# Minibinder variants against a Thermotogae chorismate mutase

The binder covered a patch of chorismate mutase from Thermotogae made up of helix faces, a neighbouring strand and a loop. Hydrophobic side chains formed the middle of this surface, and a largely acidic rim ran around them. Every structure and binding outcome here came from prediction, and none was measured.

Target sequence: MKAIRGATSIEKDCQEEIRDSVIELMEEIFSRNEITELHSVIFTVTNDITSYNPATAFRKVFNQSDVALLCLYEASFENSPGGIIRVLLHCESETKNFVYLRRAKNLRPDKVQAGDSKA

Starting binder, 87 residues: DPDVEELVRIAEAGGEITEEQAERMLRVLERYYRRYKAEGPKIVQMRFQLLIYAVERGLRRGPAVLKKAFRRAAAYLRRLAEAEANQ

Structure prediction before any mutation:
Amino acid sequence: MKAIRGATSIEKDCQEEIRDSVIELMEEIFSRNEITELHSVIFTVTNDITSYNPATAFRKVFNQSDVALLCLYEASFENSPGGIIRVLLHCESETKNFVYLRRAKNLRPDKVQAGDSKA
Amino acid sequence: DPDVEELVRIAEAGGEITEEQAERMLRVLERYYRRYKAEGPKIVQMRFQLLIYAVERGLRRGPAVLKKAFRRAAAYLRRLAEAEANQ
């Protein structure tokens, strides 16, 4: 069993953007990891995300009713970024490649895949 | 499944993926998605939803992204076919 982390961001607190961000994040996680069984998915959101629950988006889009699923507010501290959705998966996988998309790349700038060469 | 076998051969050939070949892959992926949505493990349904998303993204983003998505989809279809044959 592996635990795999991911994170992304939204710019508009709305259902469509939250749903699309969840799909985008899950696609990249599954493309970078050979996941053969999914046991649990835990979302966190920053406290400025109030319009729609990403766990509800996951459940409705993927119809994974047997997966343990939870959504929590992320702890908020001075200078915490807004608009962040994080995920923690417990799954069967050969690999443990974490995924950071959109503004969440700033959480681990040392892990960003963008062309780090200048020019 | 001869459709899957052909798509696997296209992926293994290593050439650029045409729009027609990508659309063929999407039709096969959607057929399998509908099959597993009706009767099958839910993780497999999710894999097909994500593979469809990835191939569609590849069509929008360009040949290298499409080729990668196509190869991943073909590999999954082959693996699934082998697992079913061994059951």
């Amino acid at each position: 069993m592996k635990a795999i982390r991911g994170a992304t961001s939204i710019e508009k607190d709305c259902q469509e953007e939250i749903r699309d961000s969840v799909i985008e994040l899950m696609e990249e996680i599954f493309s970078r990891n050979e996941i053969t069984e999914l046991h649990s998915v835990i979302f966190t959101v920053t406290n400025d995300i109030t319009s729609y629950n990403p766990a509800t988006a996951f459940r409705k889009v993927f119809n994974q009713s047997d997966v343990a699923l939870l959504c929590l507010y992320e702890a908020s501290f001075e200078n915490s970024p807004g608009g962040i959705i994080r995920v923690l998966l417990h799954c069967e996988s050969e690999t443990k490649n974490f995924v950071y998309l959109r503004r969440a790349k700033n959480l681990r700038p040392d892990k960003v895949q963008a062309g780090d060469s200048k020019a | 499944d001869p459709d899957v076998e052909e798509l696997v051969r296209i992926a293994e050939a290593g050439g650029e993926i045409t729009e027609e070949q990508a659309e063929r892959m999407l039709r096969v992926l959607e057929r399998y998605y509908r099959r597993y949505k009706a009767e099958g493990p839910k993780i497999v349904q999710m894999r097909f939803q994500l593979l469809i998303y990835a191939v569609e993204r590849g069509l929008r983003r360009g040949p290298a992204v499409l080729k990668k998505a196509f190869r991943r989809a073909a590999a999954y279809l082959r693996r699934l076919a082998e697992a079913e044959a061994n059951q």

At the start, binder helix 3 laid Ile43, Met46, Arg47 and Leu50 against target Phe30, with Met46 and Leu50 also reaching target Met26 and Phe62. On binder helix 4, Arg72 hydrogen-bonded to target Ser31 and Arg79 formed a salt bridge with target Glu34. Each variant was made from the template, meaning the best design so far, and compared with it.

## 1. R47V

R47V probably left the binder holding the target far less tightly, according to the prediction. Binder Arg47 had rested against target Phe30, whereas the short valine kept no lasting contact. The binder shifted, its Met46 left Phe30 too, and its Gln49 lost a hydrogen bond to the backbone of target Val61. Valine may have lacked the reach for this position, and it was not kept.

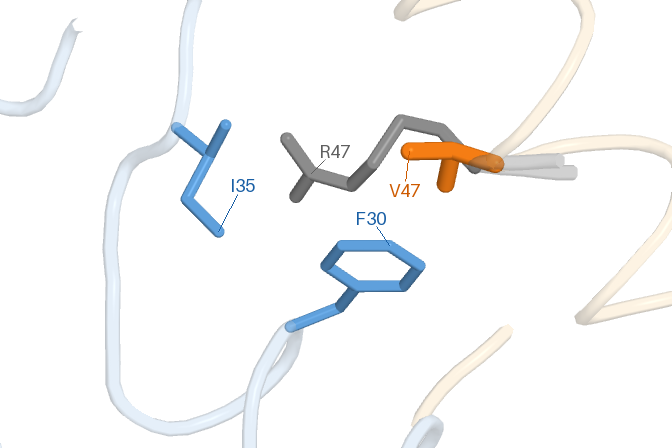
R47V beside target Phe30 and Ile35, with the old side chain in gray, the new one in orange and target residues in blue. The close-ups each come from a single predicted structure, whose polar contacts are dashed; the text counts only contacts that most of the models share.

## 2. M46Y

M46Y appeared to impair predicted binding. The binder's methionine had nestled among target Met26, Phe30, Phe58, Phe62 and Gln64, while tyrosine, in a shifted pose, met only Phe62 and Val67. A rigid ring presumably followed this hydrophobic surface less well than a flexible chain, and the template kept Met46.

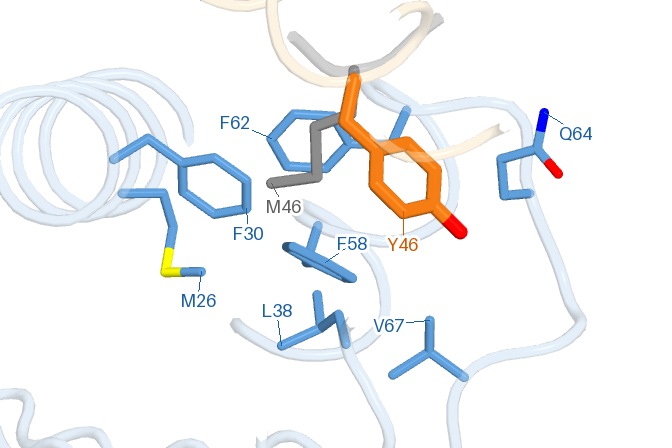
M46Y among target Met26, Phe30, Leu38, Phe58, Phe62, Gln64 and Val67.

## 3. L50F

The prediction for L50F was that it made the binder bind worse. In the middle of helix 3, phenylalanine gave up leucine's contact with target Glu27 and added target Ile23, Phe58 and Val61. The binder moved, however, parting its Ile43 from target Phe30 and its Met46 from target Phe58. The ring may have gained ground at its neighbours' expense. Leucine stayed.

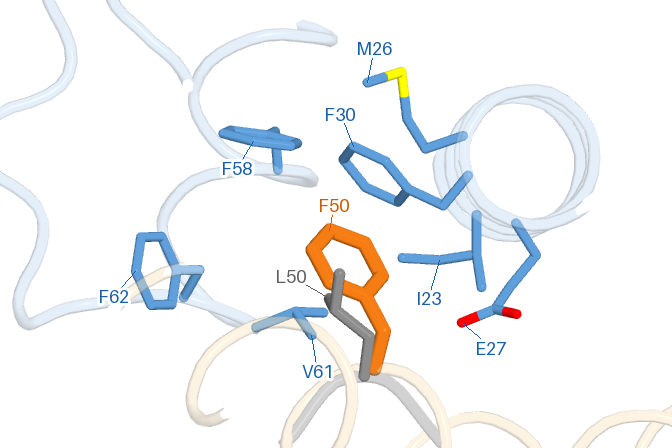
L50F near target Ile23, Met26, Phe30, Phe58 and Phe62, with the old binder laid onto the new pose.

## 4. R47I

With R47I, the modelled binder probably bound less tightly. Isoleucine still touched target Phe30, but the pose changed and binder Met46 slid from target Phe30 and Gln64 towards Leu38 and Val67. A hydrophobic contact at position 47 was apparently not enough to replace arginine, so the template was unchanged.

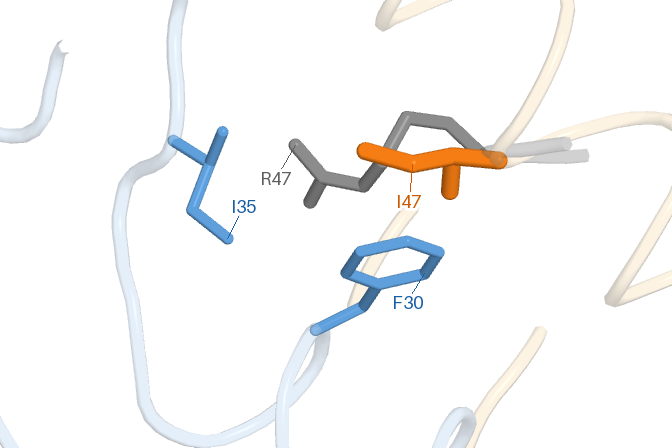
R47I next to target Phe30 and Ile35.

## 5. I43D

I43D appeared to impair computed binding severely. Binder Ile43, early in helix 3, had lain against target Phe30. The variant could not be placed reliably on the target, so its contacts were unknown. A likely cause was the cost of burying a negative charge beside an aromatic ring on an already acidic surface. The substitution was dropped.

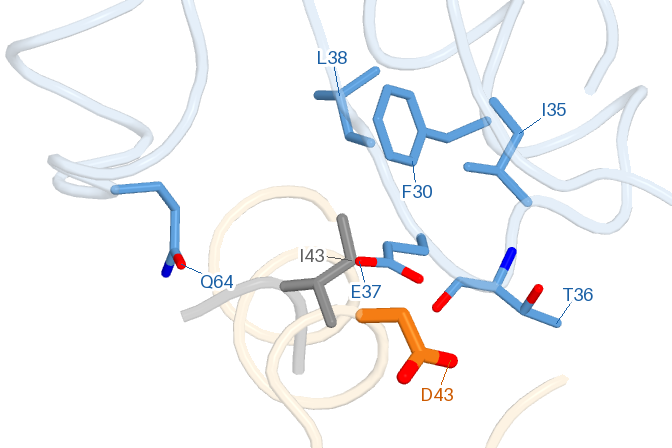
I43D with target Phe30, Ile35, Thr36, Glu37, Leu38 and Gln64.

## 6. R47M

R47M was predicted to make the binder bind worse. Methionine preserved the contact with target Phe30, yet the binder shifted, and helix 4 lost its hydrogen bond to the side chain of target Ser31 and its salt bridge with target Glu34. Since even a long, flexible replacement fell short, arginine's charged tip may have mattered, although it had no salt bridge in this template. Arg47 was retained.

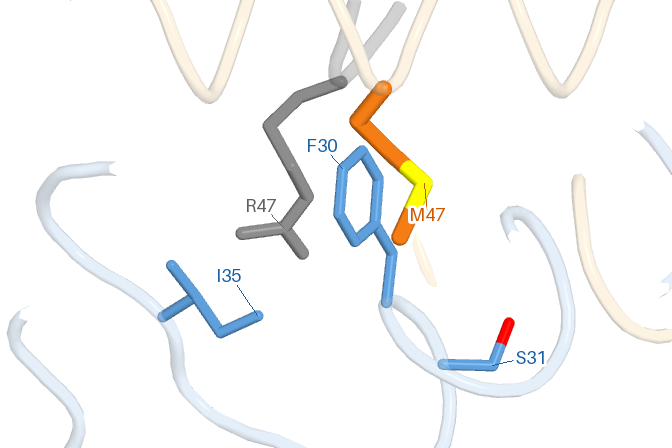
R47M alongside target Phe30, Ser31 and Ile35.

## 7. K42N, Q49A and L50I

Together, K42N, Q49A and L50I probably loosened the binder's predicted hold. Binder Lys42 had hydrogen-bonded to target Gln64 and Ser65, whereas asparagine only grazed target Asp66. Binder Ala49 touched target Val61 and Phe62 but could not supply glutamine's hydrogen bond, and binder Ile50 lacked leucine's contact with target Met26. Any of these helix 3 changes could have contributed, and none was carried forward.

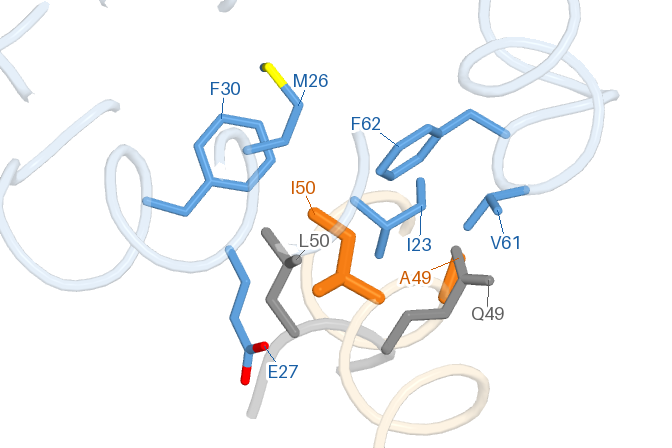
L50I and Q49A facing target Ile23, Met26, Glu27, Phe30, Val61 and Phe62.

## 8. R57M

R57M appeared to improve predicted binding. Binder Arg57, late in helix 3, had had no stable partner, while methionine settled against target Asp20, Ile23 and Glu24. The pose adjusted, and binder Arg47 gained a salt bridge with target Glu27. Methionine plausibly extended the hydrophobic face of the helix over Ile23 and the carbon atoms of its acidic neighbours. This variant became the template.

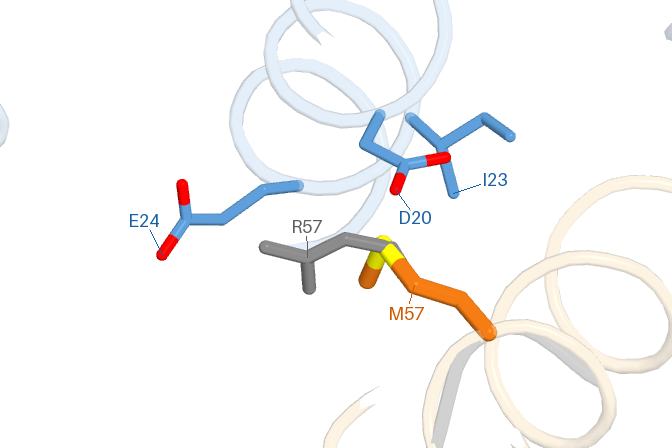
R57M by target Asp20, Ile23 and Glu24, with the old binder laid onto the new pose.

## 9. E39K, R47H and Y53A

The combination of E39K, R47H and Y53A was computed to make the binder bind better. Binder position 39, in a loop, made no lasting contact before or after. Binder His47 stayed on target Phe30 but lost the salt bridge to target Glu27. Binder Ala53 still touched target Ile23 and Val61, without tyrosine's hydrogen bond to the backbone of target Lys60. The contacts did not explain the gain, and no single substitution could be credited. All three entered the template.

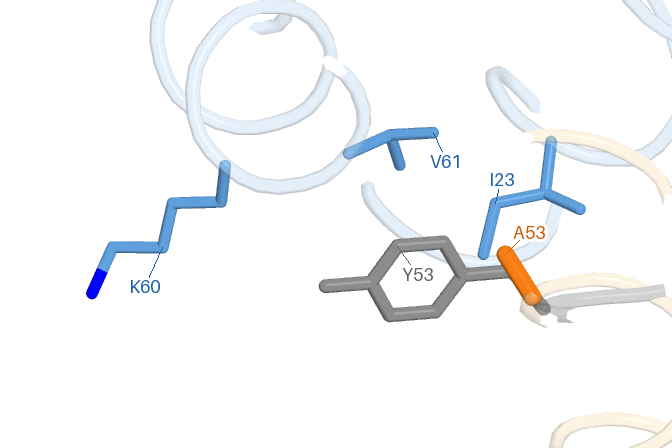
Y53A opposite target Ile23, Lys60 and Val61.

## 10. H47L

H47L probably left the modelled binder bound about as tightly. Leucine leaned on target Phe30 as histidine had, while binder Arg72 lost a hydrogen bond to target Ser31. Neither residue at position 47 formed a salt bridge, which may be why they were interchangeable. The template kept histidine.

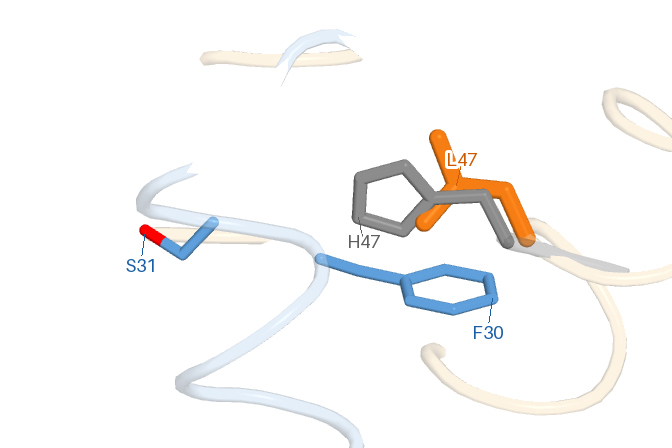
H47L near target Phe30 and Ser31.

## 11. A53I

A53I appeared to weaken predicted binding greatly. Alanine had touched target Ile23 and Val61, but isoleucine met only Ile23. Binder Met57 lost its own contact with that residue, and binder Arg72 lost a hydrogen bond to target Ser31. The larger tyrosine had been accommodated here earlier, so branching close to the backbone was a likelier problem than size alone. Ala53 stayed.

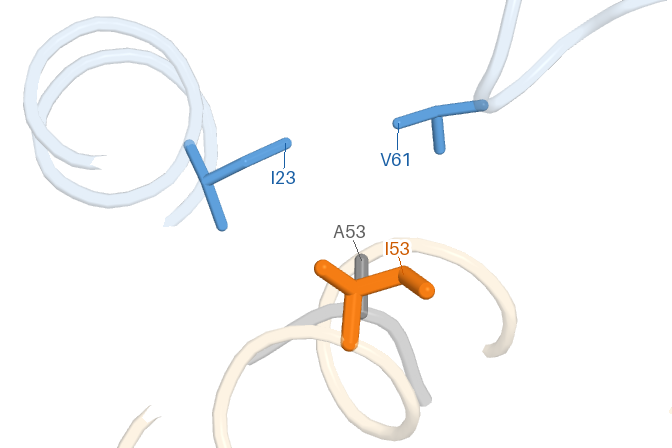
A53I against target Ile23 and Val61.

## 12. L50Y

By prediction, L50Y made the binder bind much as before. Tyrosine gave up target Phe62, added target Ile23, Phe58 and Val61, and hydrogen-bonded to the Phe58 backbone. That bond may have offset the cost of a ring suggested by L50F, although the templates differed. The broader contact brought no clear benefit, and leucine remained.

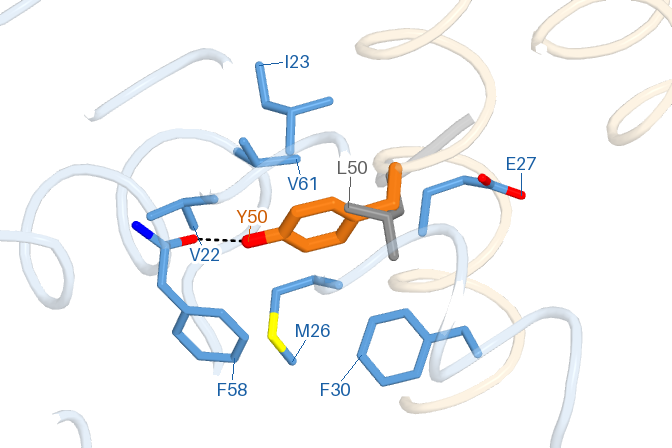
L50Y among target Val22, Ile23, Met26, Glu27, Phe30, Phe58 and Val61.

## 13. Y33L

After Y33L, predicted binding was probably just as tight. Binder Tyr33, on helix 2, had only brushed target Asn63, and leucine made no steady contact. The position seemed too peripheral for the exchange to matter, and the template did not change.

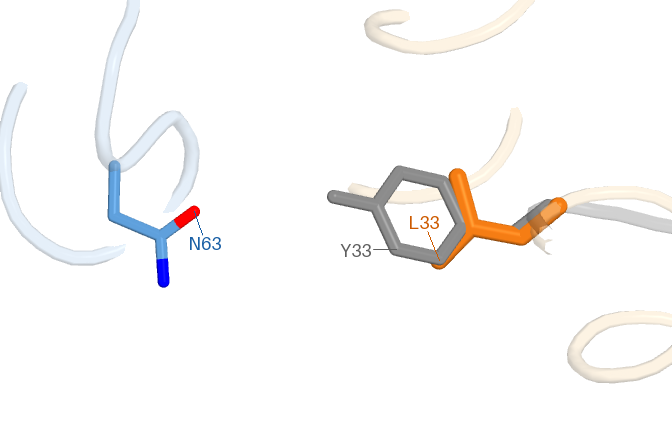
Y33L near target Asn63.

## 14. Q49Y, L50D and R60M

Q49Y, L50D and R60M together appeared to impair computed binding sharply. In the template, binder Gln49 had hydrogen-bonded to the backbone of target Val61, binder Leu50 had covered the hydrophobic centre, and binder Arg60 had paired with target Glu16 and Asp20. No dependable pose emerged for the variant. A buried aspartate was a natural suspect, as with I43D, but its effect was not isolated. The whole set was discarded.

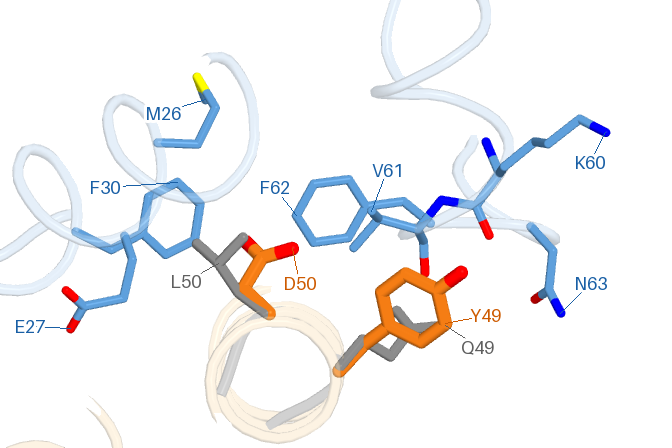
L50D and Q49Y near target Met26, Glu27, Phe30, Val61 and Phe62, with the variant laid onto the earlier design's pose.

## 15. Y36F

Y36F was expected to make the binder bind no differently. Neither ring at this helix 2 position engaged the target steadily, so the hydroxyl presumably contributed little. Binder Met57 regained a contact with target Glu24, with no evident benefit. The template kept tyrosine.

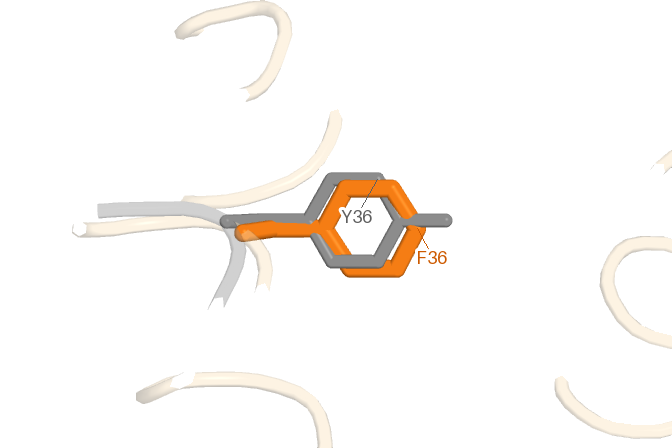
Y36F, with no target residue close enough to be drawn.

## 16. I43M, Q49I and A54Y

I43M, Q49I and A54Y probably left the modelled binder less tightly bound. Binder Met43 kept isoleucine's contacts and stretched along the target strand to Glu37 and Leu38, and binder Tyr54 pressed on target Ile23 and Glu27, which alanine had scarcely reached. However, binder Ile49 could not hydrogen-bond to target Val61, and binder Ala53 and Met57 came away from target Val61 and Ile23, respectively. The added bulk may have disturbed the seating of helix 3, but the three effects could not be separated. None was kept.

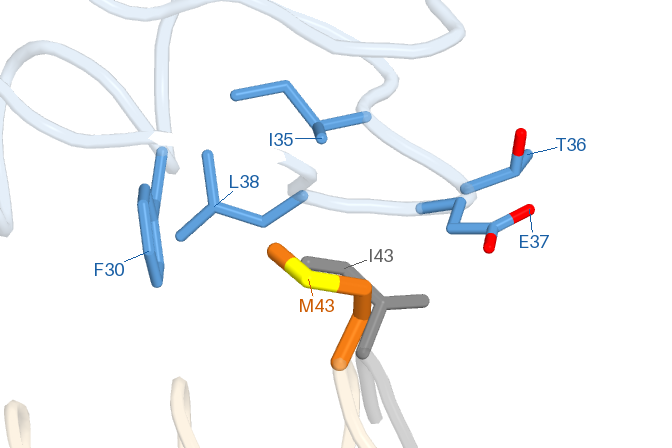
I43M beside target Phe30, Ile35, Thr36, Glu37 and Leu38.

## 17. H47R

H47R appeared to improve predicted binding. Arginine kept histidine's contact with target Phe30 and restored the salt bridge with target Glu27. Binder Ile43, Leu50 and Met57 also picked up target Glu37, Ile23 and Glu24, respectively. Arginine seemed suited to this boundary, where its long chain could cover the ring and its charge could reach the acidic rim. This suggested that variant 9 had gained despite R47H. The substitution was carried forward.

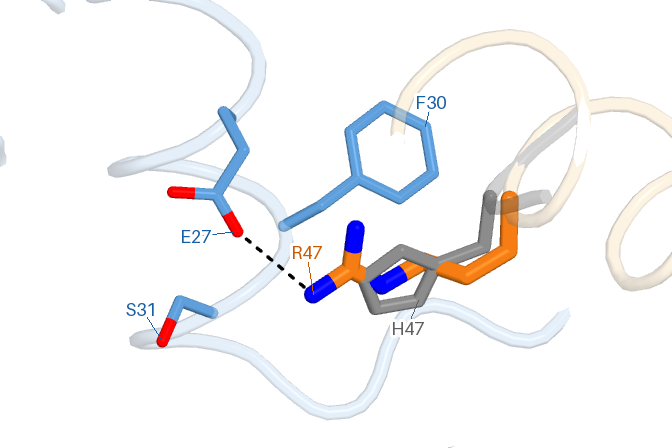
H47R with target Glu27, Phe30 and Ser31.

## The final design

Variant 17 was the best overall and was predicted, with a confidently modelled interface, to bind far better than the starting binder. It differed from the start by E39K, Y53A and R57M.

Final binder: DPDVEELVRIAEAGGEITEEQAERMLRVLERYYRRYKAKGPKIVQMRFQLLIAAVEMGLRRGPAVLKKAFRRAAAYLRRLAEAEANQ

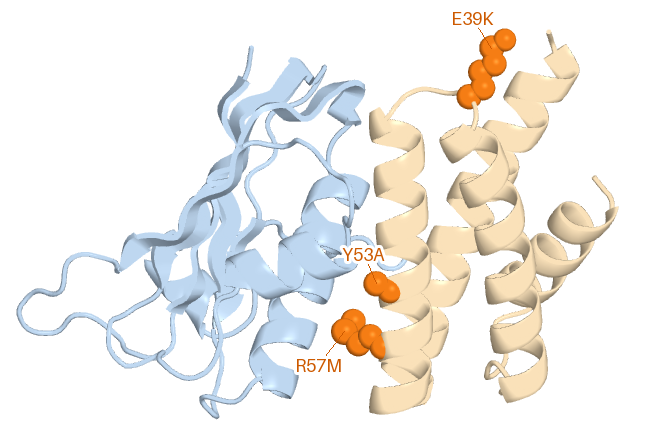
The whole final complex, with the target in pale blue, the binder in pale orange and side chains that differ from the start as orange spheres.

## What the target wanted from a binder

The predictions favored a stripe of medium-sized hydrophobic side chains along binder helix 3. Ile43 lay against target Phe30 and the strand, Met46 against target Leu38, Phe62 and Val67, Leu50 over the hydrophobic centre, and Met57 on target Ile23. Alanine suited binder position 53, although its benefit was never separated from that of E39K.

Around the stripe, they favored positive charges facing the acidic rim. The best supported was binder Arg47, which spanned target Phe30 and Glu27. The final model also paired binder Lys42 with target Asp66, binder Arg60 and Arg61 with target Asp20, and Lys68, Arg72 and Arg79 of binder helix 4 with the target's glutamates at 27, 28 and 34, though none of these was tested alone.

In the binder, the predictions disfavored aspartate in the stripe, isoleucine at 53, tyrosine at 46 and hydrophobic replacements for Arg47. Aromatic rings at position 50 touched more of the target without improving predicted binding, so side chains that left their neighbours well seated seemed a better choice than those that simply covered more surface.